Nanobody mutations against a bacterial histidine phosphatase family protein

The target was a bacterial protein of the histidine phosphatase family, possibly a single domain of it, and the binder was a nanobody, numbered here sequentially along its chain. All structures and binding outcomes below were computed, and no affinity measurement supports them.

Target sequence: MLTYKIHILRHGLTQANLEGRYIGRSDPPLCEQGRAQIRELVAECEYPSVQHVYTSPLLRARQTAEMIYPSQEQEAVDKLRELDFGDFEGRTAAQLEHDEAFRAWIAAPPSARTPNGESGTDLLGRAVEALAYIFAQMMEQRMTDVAVVTHGTLIMNLLAAMGLPQRGLLRWNTQPGAGYTLLLTPQMWMRDRKFEVYGQIPFRCM

Starting nanobody: QVQLQESGGGLVQPGGSLRLSCAASGTSYGLLPMGWYRQAPGKERELVASINMNYATKYAESVEGRFTISRDNVKNTLYLQMNSLKPEDTAMYYCRDEVFGSWGQGTQVTVSS

Computed backbone of the complex, before any changes:
């Protein structure tokens, strides 16, 4: 029985990220600082070798994948998009300080829905479907190592719900250009809907 | 209410290093934008460094290249690594929650010349 590795990564910084704005469905590119950070990580650290690259269709994820895996073709997976932040899109936490919906949302469990957006439960559901698709492809094509370049909120929700060791959502927060190696087997996935979080990426940073 | 407690200050010689810590409690807002501020005697409190929920950082010009802000969301702790300290860095250092405006009590850093 093969062990399968999914190397899940958060995209690099955009200008909206620098400004502390919530972005989900918005499609801004990496900013210059974000590109510089990724270049430094690639130059000073190691990213795992992979047989295939899956990305969120959003530009920031595709650009990050191009910088980390420039010789690999990308397969966009629509369900790897970031949480839709609804009415909070484009706004900073400071701008929303007195917004009652925002205050309620930040105090609520992570599964709570943003106004006119997605809940963490909605996000988790489609993230699981994306992972199931990717894992099925890996088994069919006998790929043992693939990359998945996606978004911070998706990674946190997926790992909090399905990752071992089990940890709270905020403990899976991930720096731009960084992520985790997930170990999957058919038995763990089919019986338990779980995977092991094996290690952080990139590694061996100088 | 978010409660913030700074530590790690002290007396250090010029060229030395200190690492300040800010422990947050009373909330699970480990993803909030946070900042370090300082206030020297007779001066206004000024921003030293900030870090948002996306790990994006900003630094005052006077400390850029010498100070590094970071956060550990597991420990719910904000850090300020201060290298190449100068007498001009002598101040009371405060952490702040940039959304709700909570302040810590401060920790004194003294760089003797």

The site on the target combined helical residues, including Asn17, Leu18, Ala93, Arg103, Ile106 and Leu170, with Arg10 on a strand and loops carrying Tyr22 and Asn173 to Pro176. All three nanobody CDRs reached it, as did framework Val74, against target Arg171. Each step mutated the template, meaning the best design so far, and was compared with it.

Step 1, Tyr29His/Asn54Thr, was predicted to weaken binding. Tyr29 in CDR1 had no persistent contact, but Asn54 in CDR2 had hydrogen-bonded to target Arg10 and rested against Asn17. The shorter threonine may not have reached that arginine, though the variant could not be placed reliably.

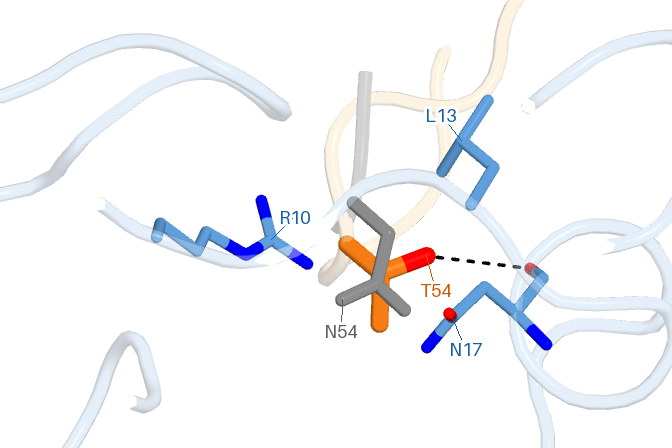
Asn54Thr near target Arg10, Leu13 and Asn17, with the old side chain gray, the new one orange and target residues blue. Throughout, dashed lines are the polar contacts of just the one model drawn; only those that persist from model to model count as bonds in the text.

Step 2, Ser28Ile/Val99Arg, was inferior by the score. Ser28 in CDR1 had only grazed target Leu170, while Val99 in CDR3 lay against Ala93. No dependable complex emerged, perhaps because arginine was too long for that spot.

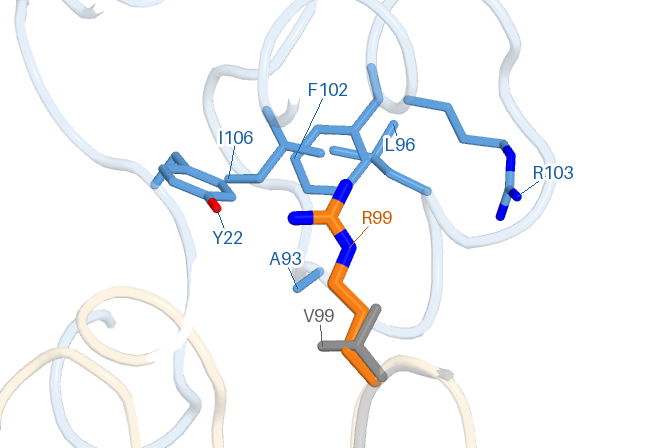
Val99Arg overlaid on the template's pose, near target Ala93, Phe102 and Arg103.

In step 3, Val99Lys made the modelled interaction weaker. The binding geometry was again uncertain, and this single mutation suggested that a long, positive side chain suited the surface at target Ala93 poorly.

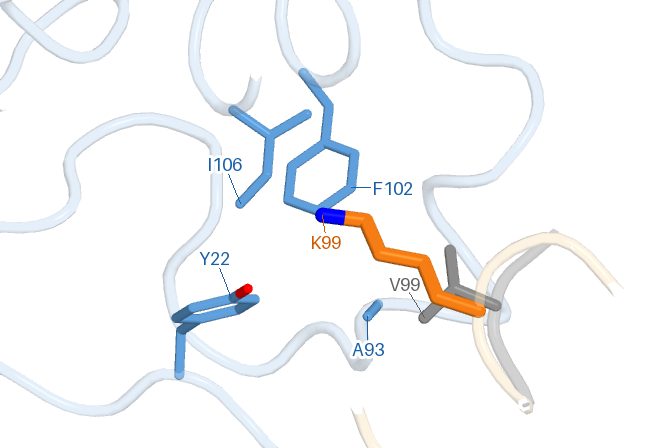
Val99Lys overlaid on the template's pose, near target Tyr22, Ala93 and Ile106.

Step 4, Leu31Ser/Met53Ser, was predicted to weaken binding. Leu31 in CDR1 had covered target Leu170, and Met53 in CDR2 had lain along Gly20 and Tyr22. Two serines removed much nonpolar surface, which may explain why the variant found no convincing position.

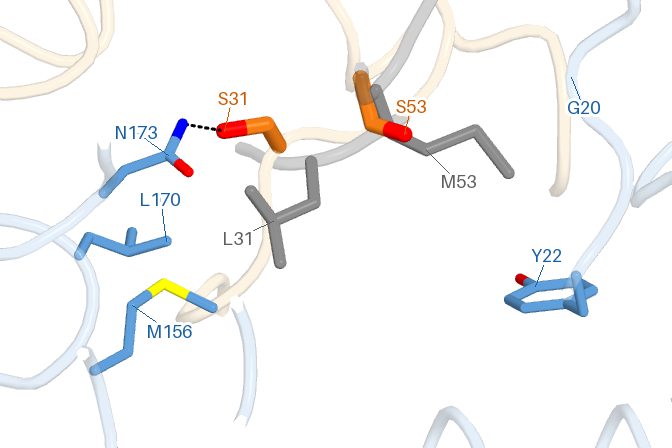
Leu31Ser/Met53Ser with target Gly20, Tyr22 and Leu170.

With Tyr29Ala/Asn54Leu in step 5, the modelled interaction got weaker. Leucine is close to asparagine in size but cannot accept its hydrogen bond from target Arg10. The placement was unreliable, and an indirect effect of losing the binder's Tyr29 remained possible.

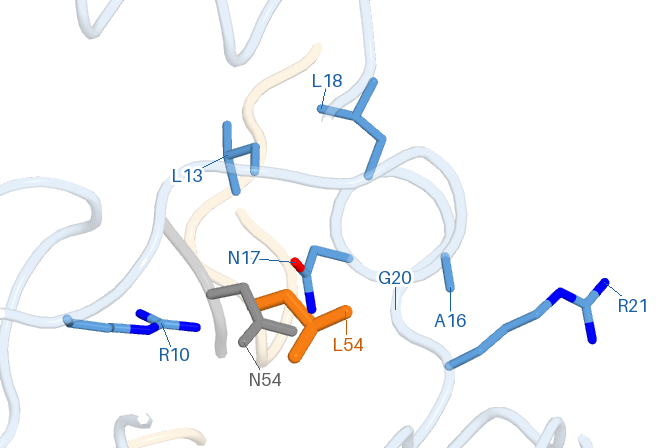
Asn54Leu overlaid on the template's pose, near target Arg10, Leu13 and Asn17.

Step 6, Ala56Leu, was inferior by the score. This CDR2 alanine had sat against target Leu18. Leucine matched that chemistry but gave no trustworthy complex, so space was probably limited.

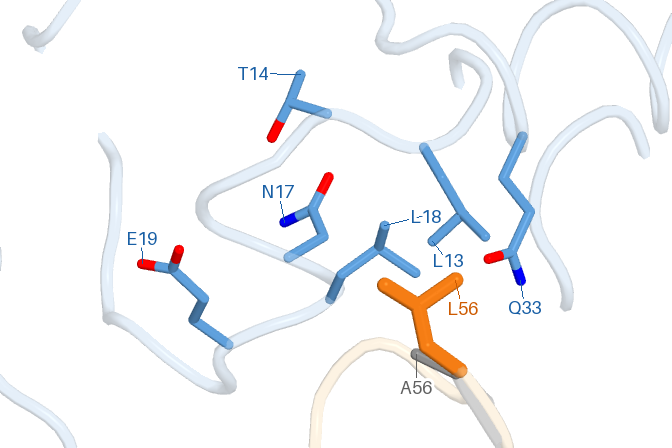
Ala56Leu overlaid on the template's pose, near target Asn17, Leu18 and Glu19.

Step 7, Leu31Asn/Tyr55Val, was predicted to weaken binding. It put a polar amide opposite target Leu170 and removed the CDR2 ring that had leaned on Gln175. With the arrangement unresolved, either change could have been responsible.

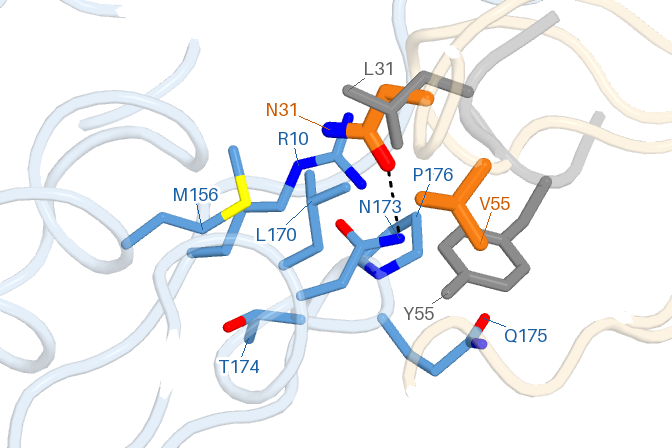
Leu31Asn/Tyr55Val with target Leu170, Asn173 and Gln175.

In step 8, Tyr55Arg gave a weaker modelled interaction and no well-defined complex. A flexible chain probably replaced the flat ring poorly against target Gln175, and its charge may have been unwelcome near Arg10.

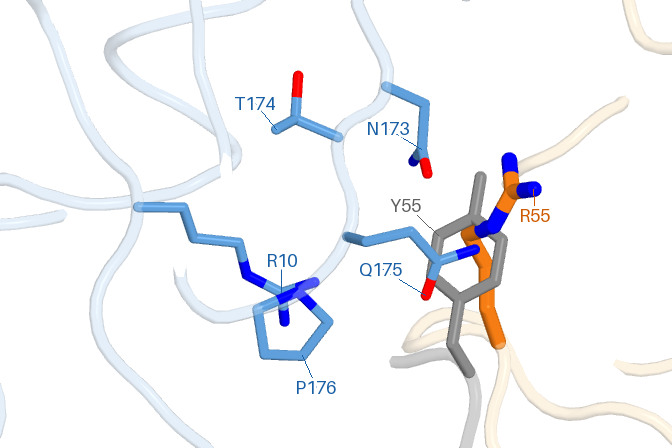
Tyr55Arg with target Arg10 and Asn173 to Pro176.

Step 9, Asn52Ala/Tyr55Phe, was inferior by the score. Asn52 in CDR2 had hydrogen-bonded to the target backbone at Asn17 and Leu18, which an alanine side chain cannot do. Phenylalanine kept the ring at binder position 55 but lacked the hydroxyl. The variant's position was doubtful, and the two losses could not be separated.

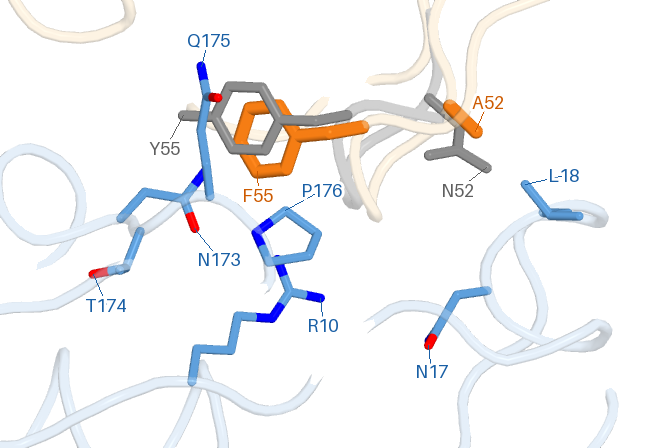
Asn52Ala/Tyr55Phe overlaid on the template's pose, near target Asn17, Leu18 and Gln175.

Step 10, Met53Lys/Val99Thr, was predicted to strengthen binding, and became the template. Lysine kept methionine's contact with target Tyr22, though not with Gly20, and threonine, shaped much like valine, stayed against Ala93. The binder's Asn54 also gained a hydrogen bond to the backbone of target Asn17. Neither mutation could be credited alone.

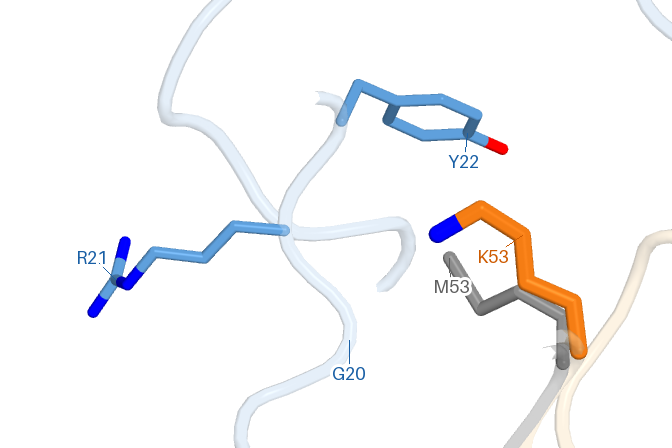
Met53Lys with target Gly20, Arg21 and Tyr22.

In step 11, Asn54Met/Phe100Tyr made the modelled interaction much weaker, with no credible placement. Methionine could not reproduce asparagine's hydrogen bonds to target Arg10 and Asn17. Phe100 in CDR3 had rested against target Glu97 and Arg103, where an added hydroxyl may also have fitted badly.

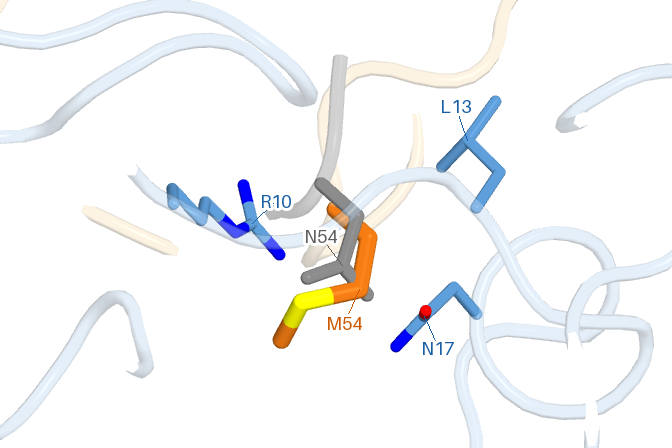
Asn54Met overlaid on the template's pose, near target Arg10, Leu13 and Asn17.

Step 12, Leu32Glu/Phe100Asp, was far inferior by the score. Leu32 in CDR1 had touched target Ile106, a poor partner for a carboxylate. Aspartate might have paired with target Arg103, but it gave up the ring and brought negative charge near Glu97. These were inferences, since the complex was poorly determined.

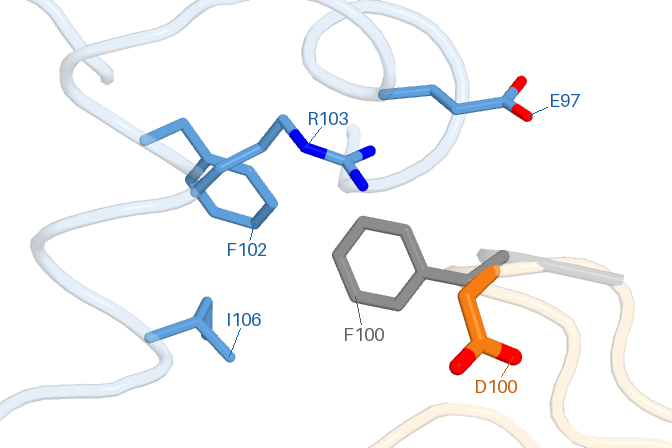
Phe100Asp overlaid on the template's pose, near target Glu97, Arg103 and Ile106.

Step 13, Ser28Asn, was superior by the score and was carried forward. Serine had brushed target Ile106 in the template, and asparagine brushed Leu170 instead. Such marginal contacts did not explain the gain.

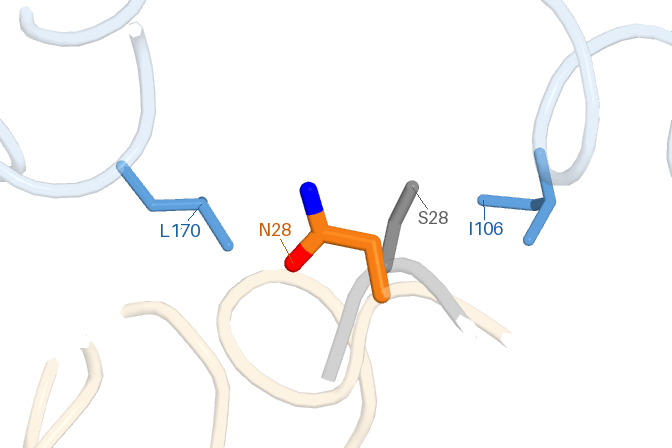
Ser28Asn with target Ile106 and Leu170.

With Asn54Asp in step 14, the modelled interaction got stronger, and the mutation was kept. The hydrogen bond to target Arg10 became a salt bridge, while a hydrogen bond to Asn17 remained, and the binder's Leu31 picked up target Ile106. Aspartate offered nearly the same shape with a complementary charge, the likely source of the improvement.

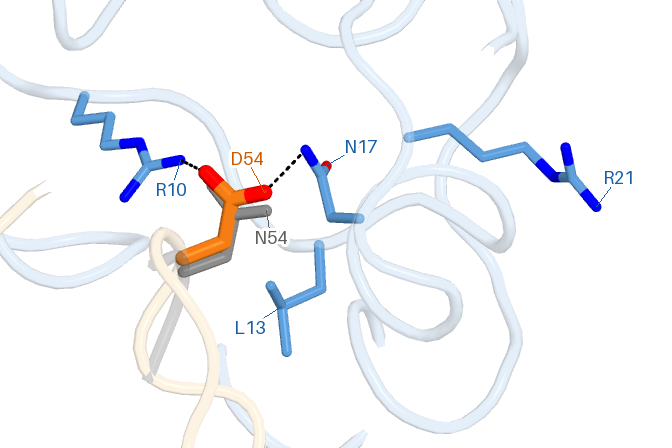
Asn54Asp with target Arg10, Asn17 and Arg21.

Step 15, Thr27Ile/Lys53Arg, was predicted to strengthen binding, and both mutations entered the template. Thr27 in CDR1 had skimmed target Ile106 and Ala107, whereas isoleucine made no lasting contact. Arginine stayed against target Tyr22, trading lysine's hydrogen bond to the Arg21 backbone for a backbone hydrogen bond with Asn173. The binder's Leu31 shifted from target Ile106 to Met156, its Pro33 reached Ala93, and its Asn52 lost the bond to Leu18. Arginine seemed the likelier contributor, but it was not tested alone.

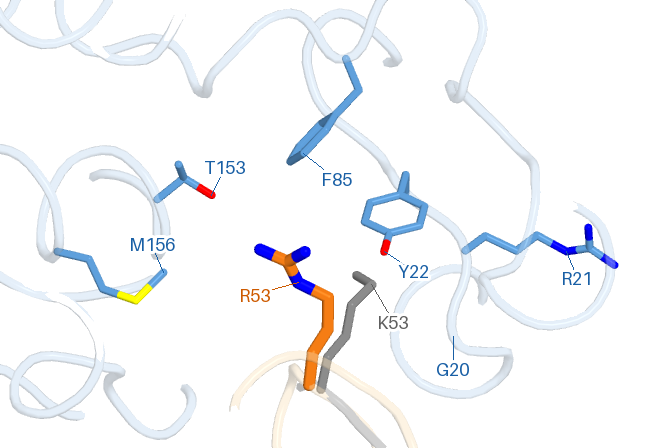
Lys53Arg with target Arg21, Tyr22 and Phe85.

Step 16, Tyr55Leu/Phe100Leu, was far inferior by the score. Tyr55 had spanned target Asn173 to Pro176, but leucine reached only Asn173 and Gln175, and Leu100 scarcely met target Glu97 and Arg103. New contacts elsewhere, including binder Arg53 with target Phe85 and binder Asn73 with target Leu170, did not compensate. Leucine apparently lacked the breadth of the rings.

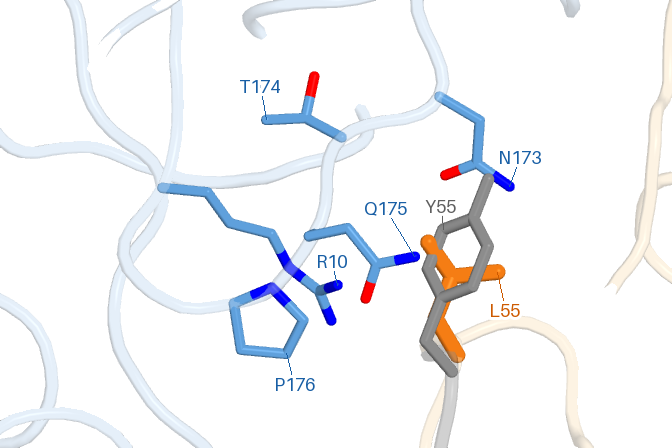
Tyr55Leu with target Arg10 and Asn173 to Pro176.

In step 17, Arg53Met/Asp54Asn, which restored two starting residues, was predicted to weaken binding greatly. The salt bridge to target Arg10 reverted to a hydrogen bond, and methionine regained Gly20 but lost the bond with Asn173. The binder's Leu31 and Pro33 also left target Met156 and Ala93, respectively. This agreed with step 14 on the value of the aspartate.

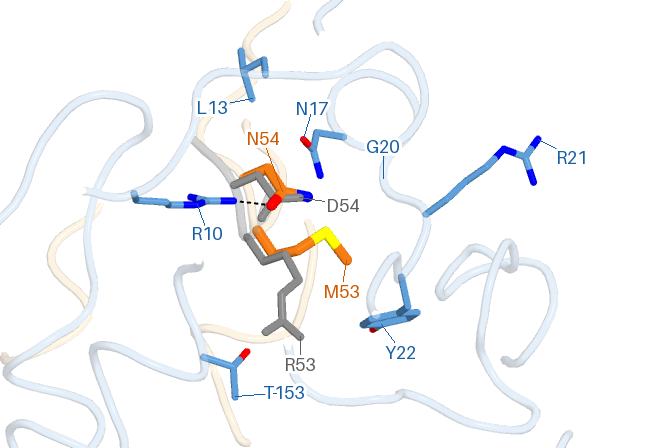
Arg53Met/Asp54Asn with target Arg10, Asn17 and Tyr22.

Step 18, Leu32Trp/Asn52Ile, made the modelled interaction much weaker. Tryptophan may have crowded target Ile106, and the isoleucine side chain could not hydrogen-bond to the target's Asn17 backbone. No reliable structure was available to distinguish these explanations.

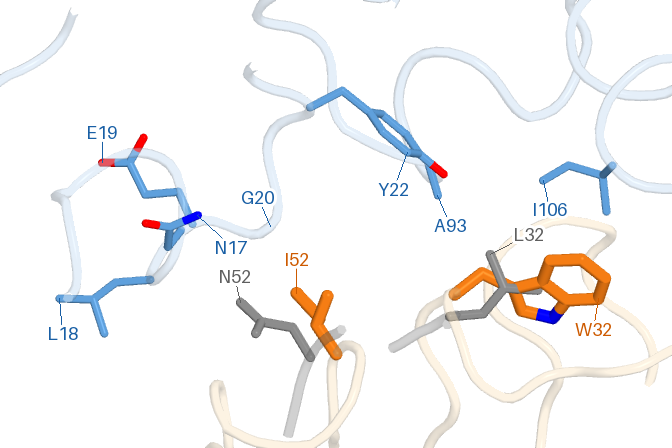
Leu32Trp/Asn52Ile with target Asn17, Leu18 and Ile106.

The best design overall came from step 15 and carried Thr27Ile/Ser28Asn/Met53Arg/Asn54Asp/Val99Thr. It was far superior to the start by the score, and its interface was predicted with confidence.

Final nanobody: QVQLQESGGGLVQPGGSLRLSCAASGINYGLLPMGWYRQAPGKERELVASINRDYATKYAESVEGRFTISRDNVKNTLYLQMNSLKPEDTAMYYCRDETFGSWGQGTQVTVSS

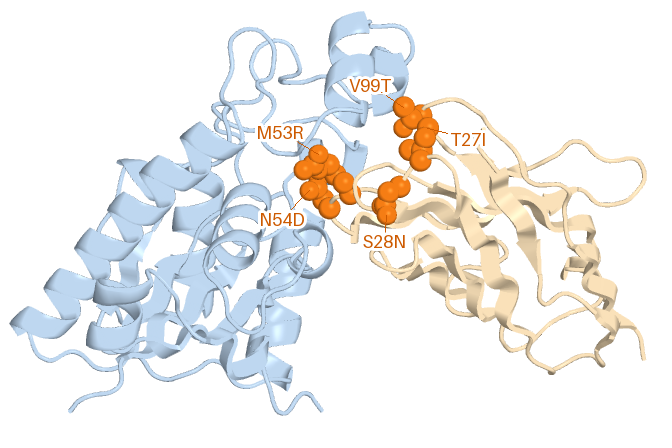
The whole final complex, with the target pale blue, the binder pale orange and side chains that differ from the start as orange spheres.

The predictions favored an interface centred on CDR2, with the clearest preference being aspartate at binder position 54, opposite target Arg10. Around it, they favored Asn52 for bonding to the target backbone, a long basic residue at 53 along target Tyr22, tyrosine at 55 across the target's Asn173 to Pro176 loop, and a small residue at 56 beside target Leu18. In CDR1, the best design kept leucines at 31 and 32 against target Met156, Leu170 and Ile106. In CDR3, it had a compact threonine at 99 against target Ala93 and phenylalanine at 100 against Glu97 and Arg103.

Single mutations argued against lysine at binder position 99, leucine at 56 and arginine at 55. Paired mutations, less decisively, argued against nonpolar residues at 52 or 54, polar replacements for the CDR1 leucines, and giving up either aromatic ring.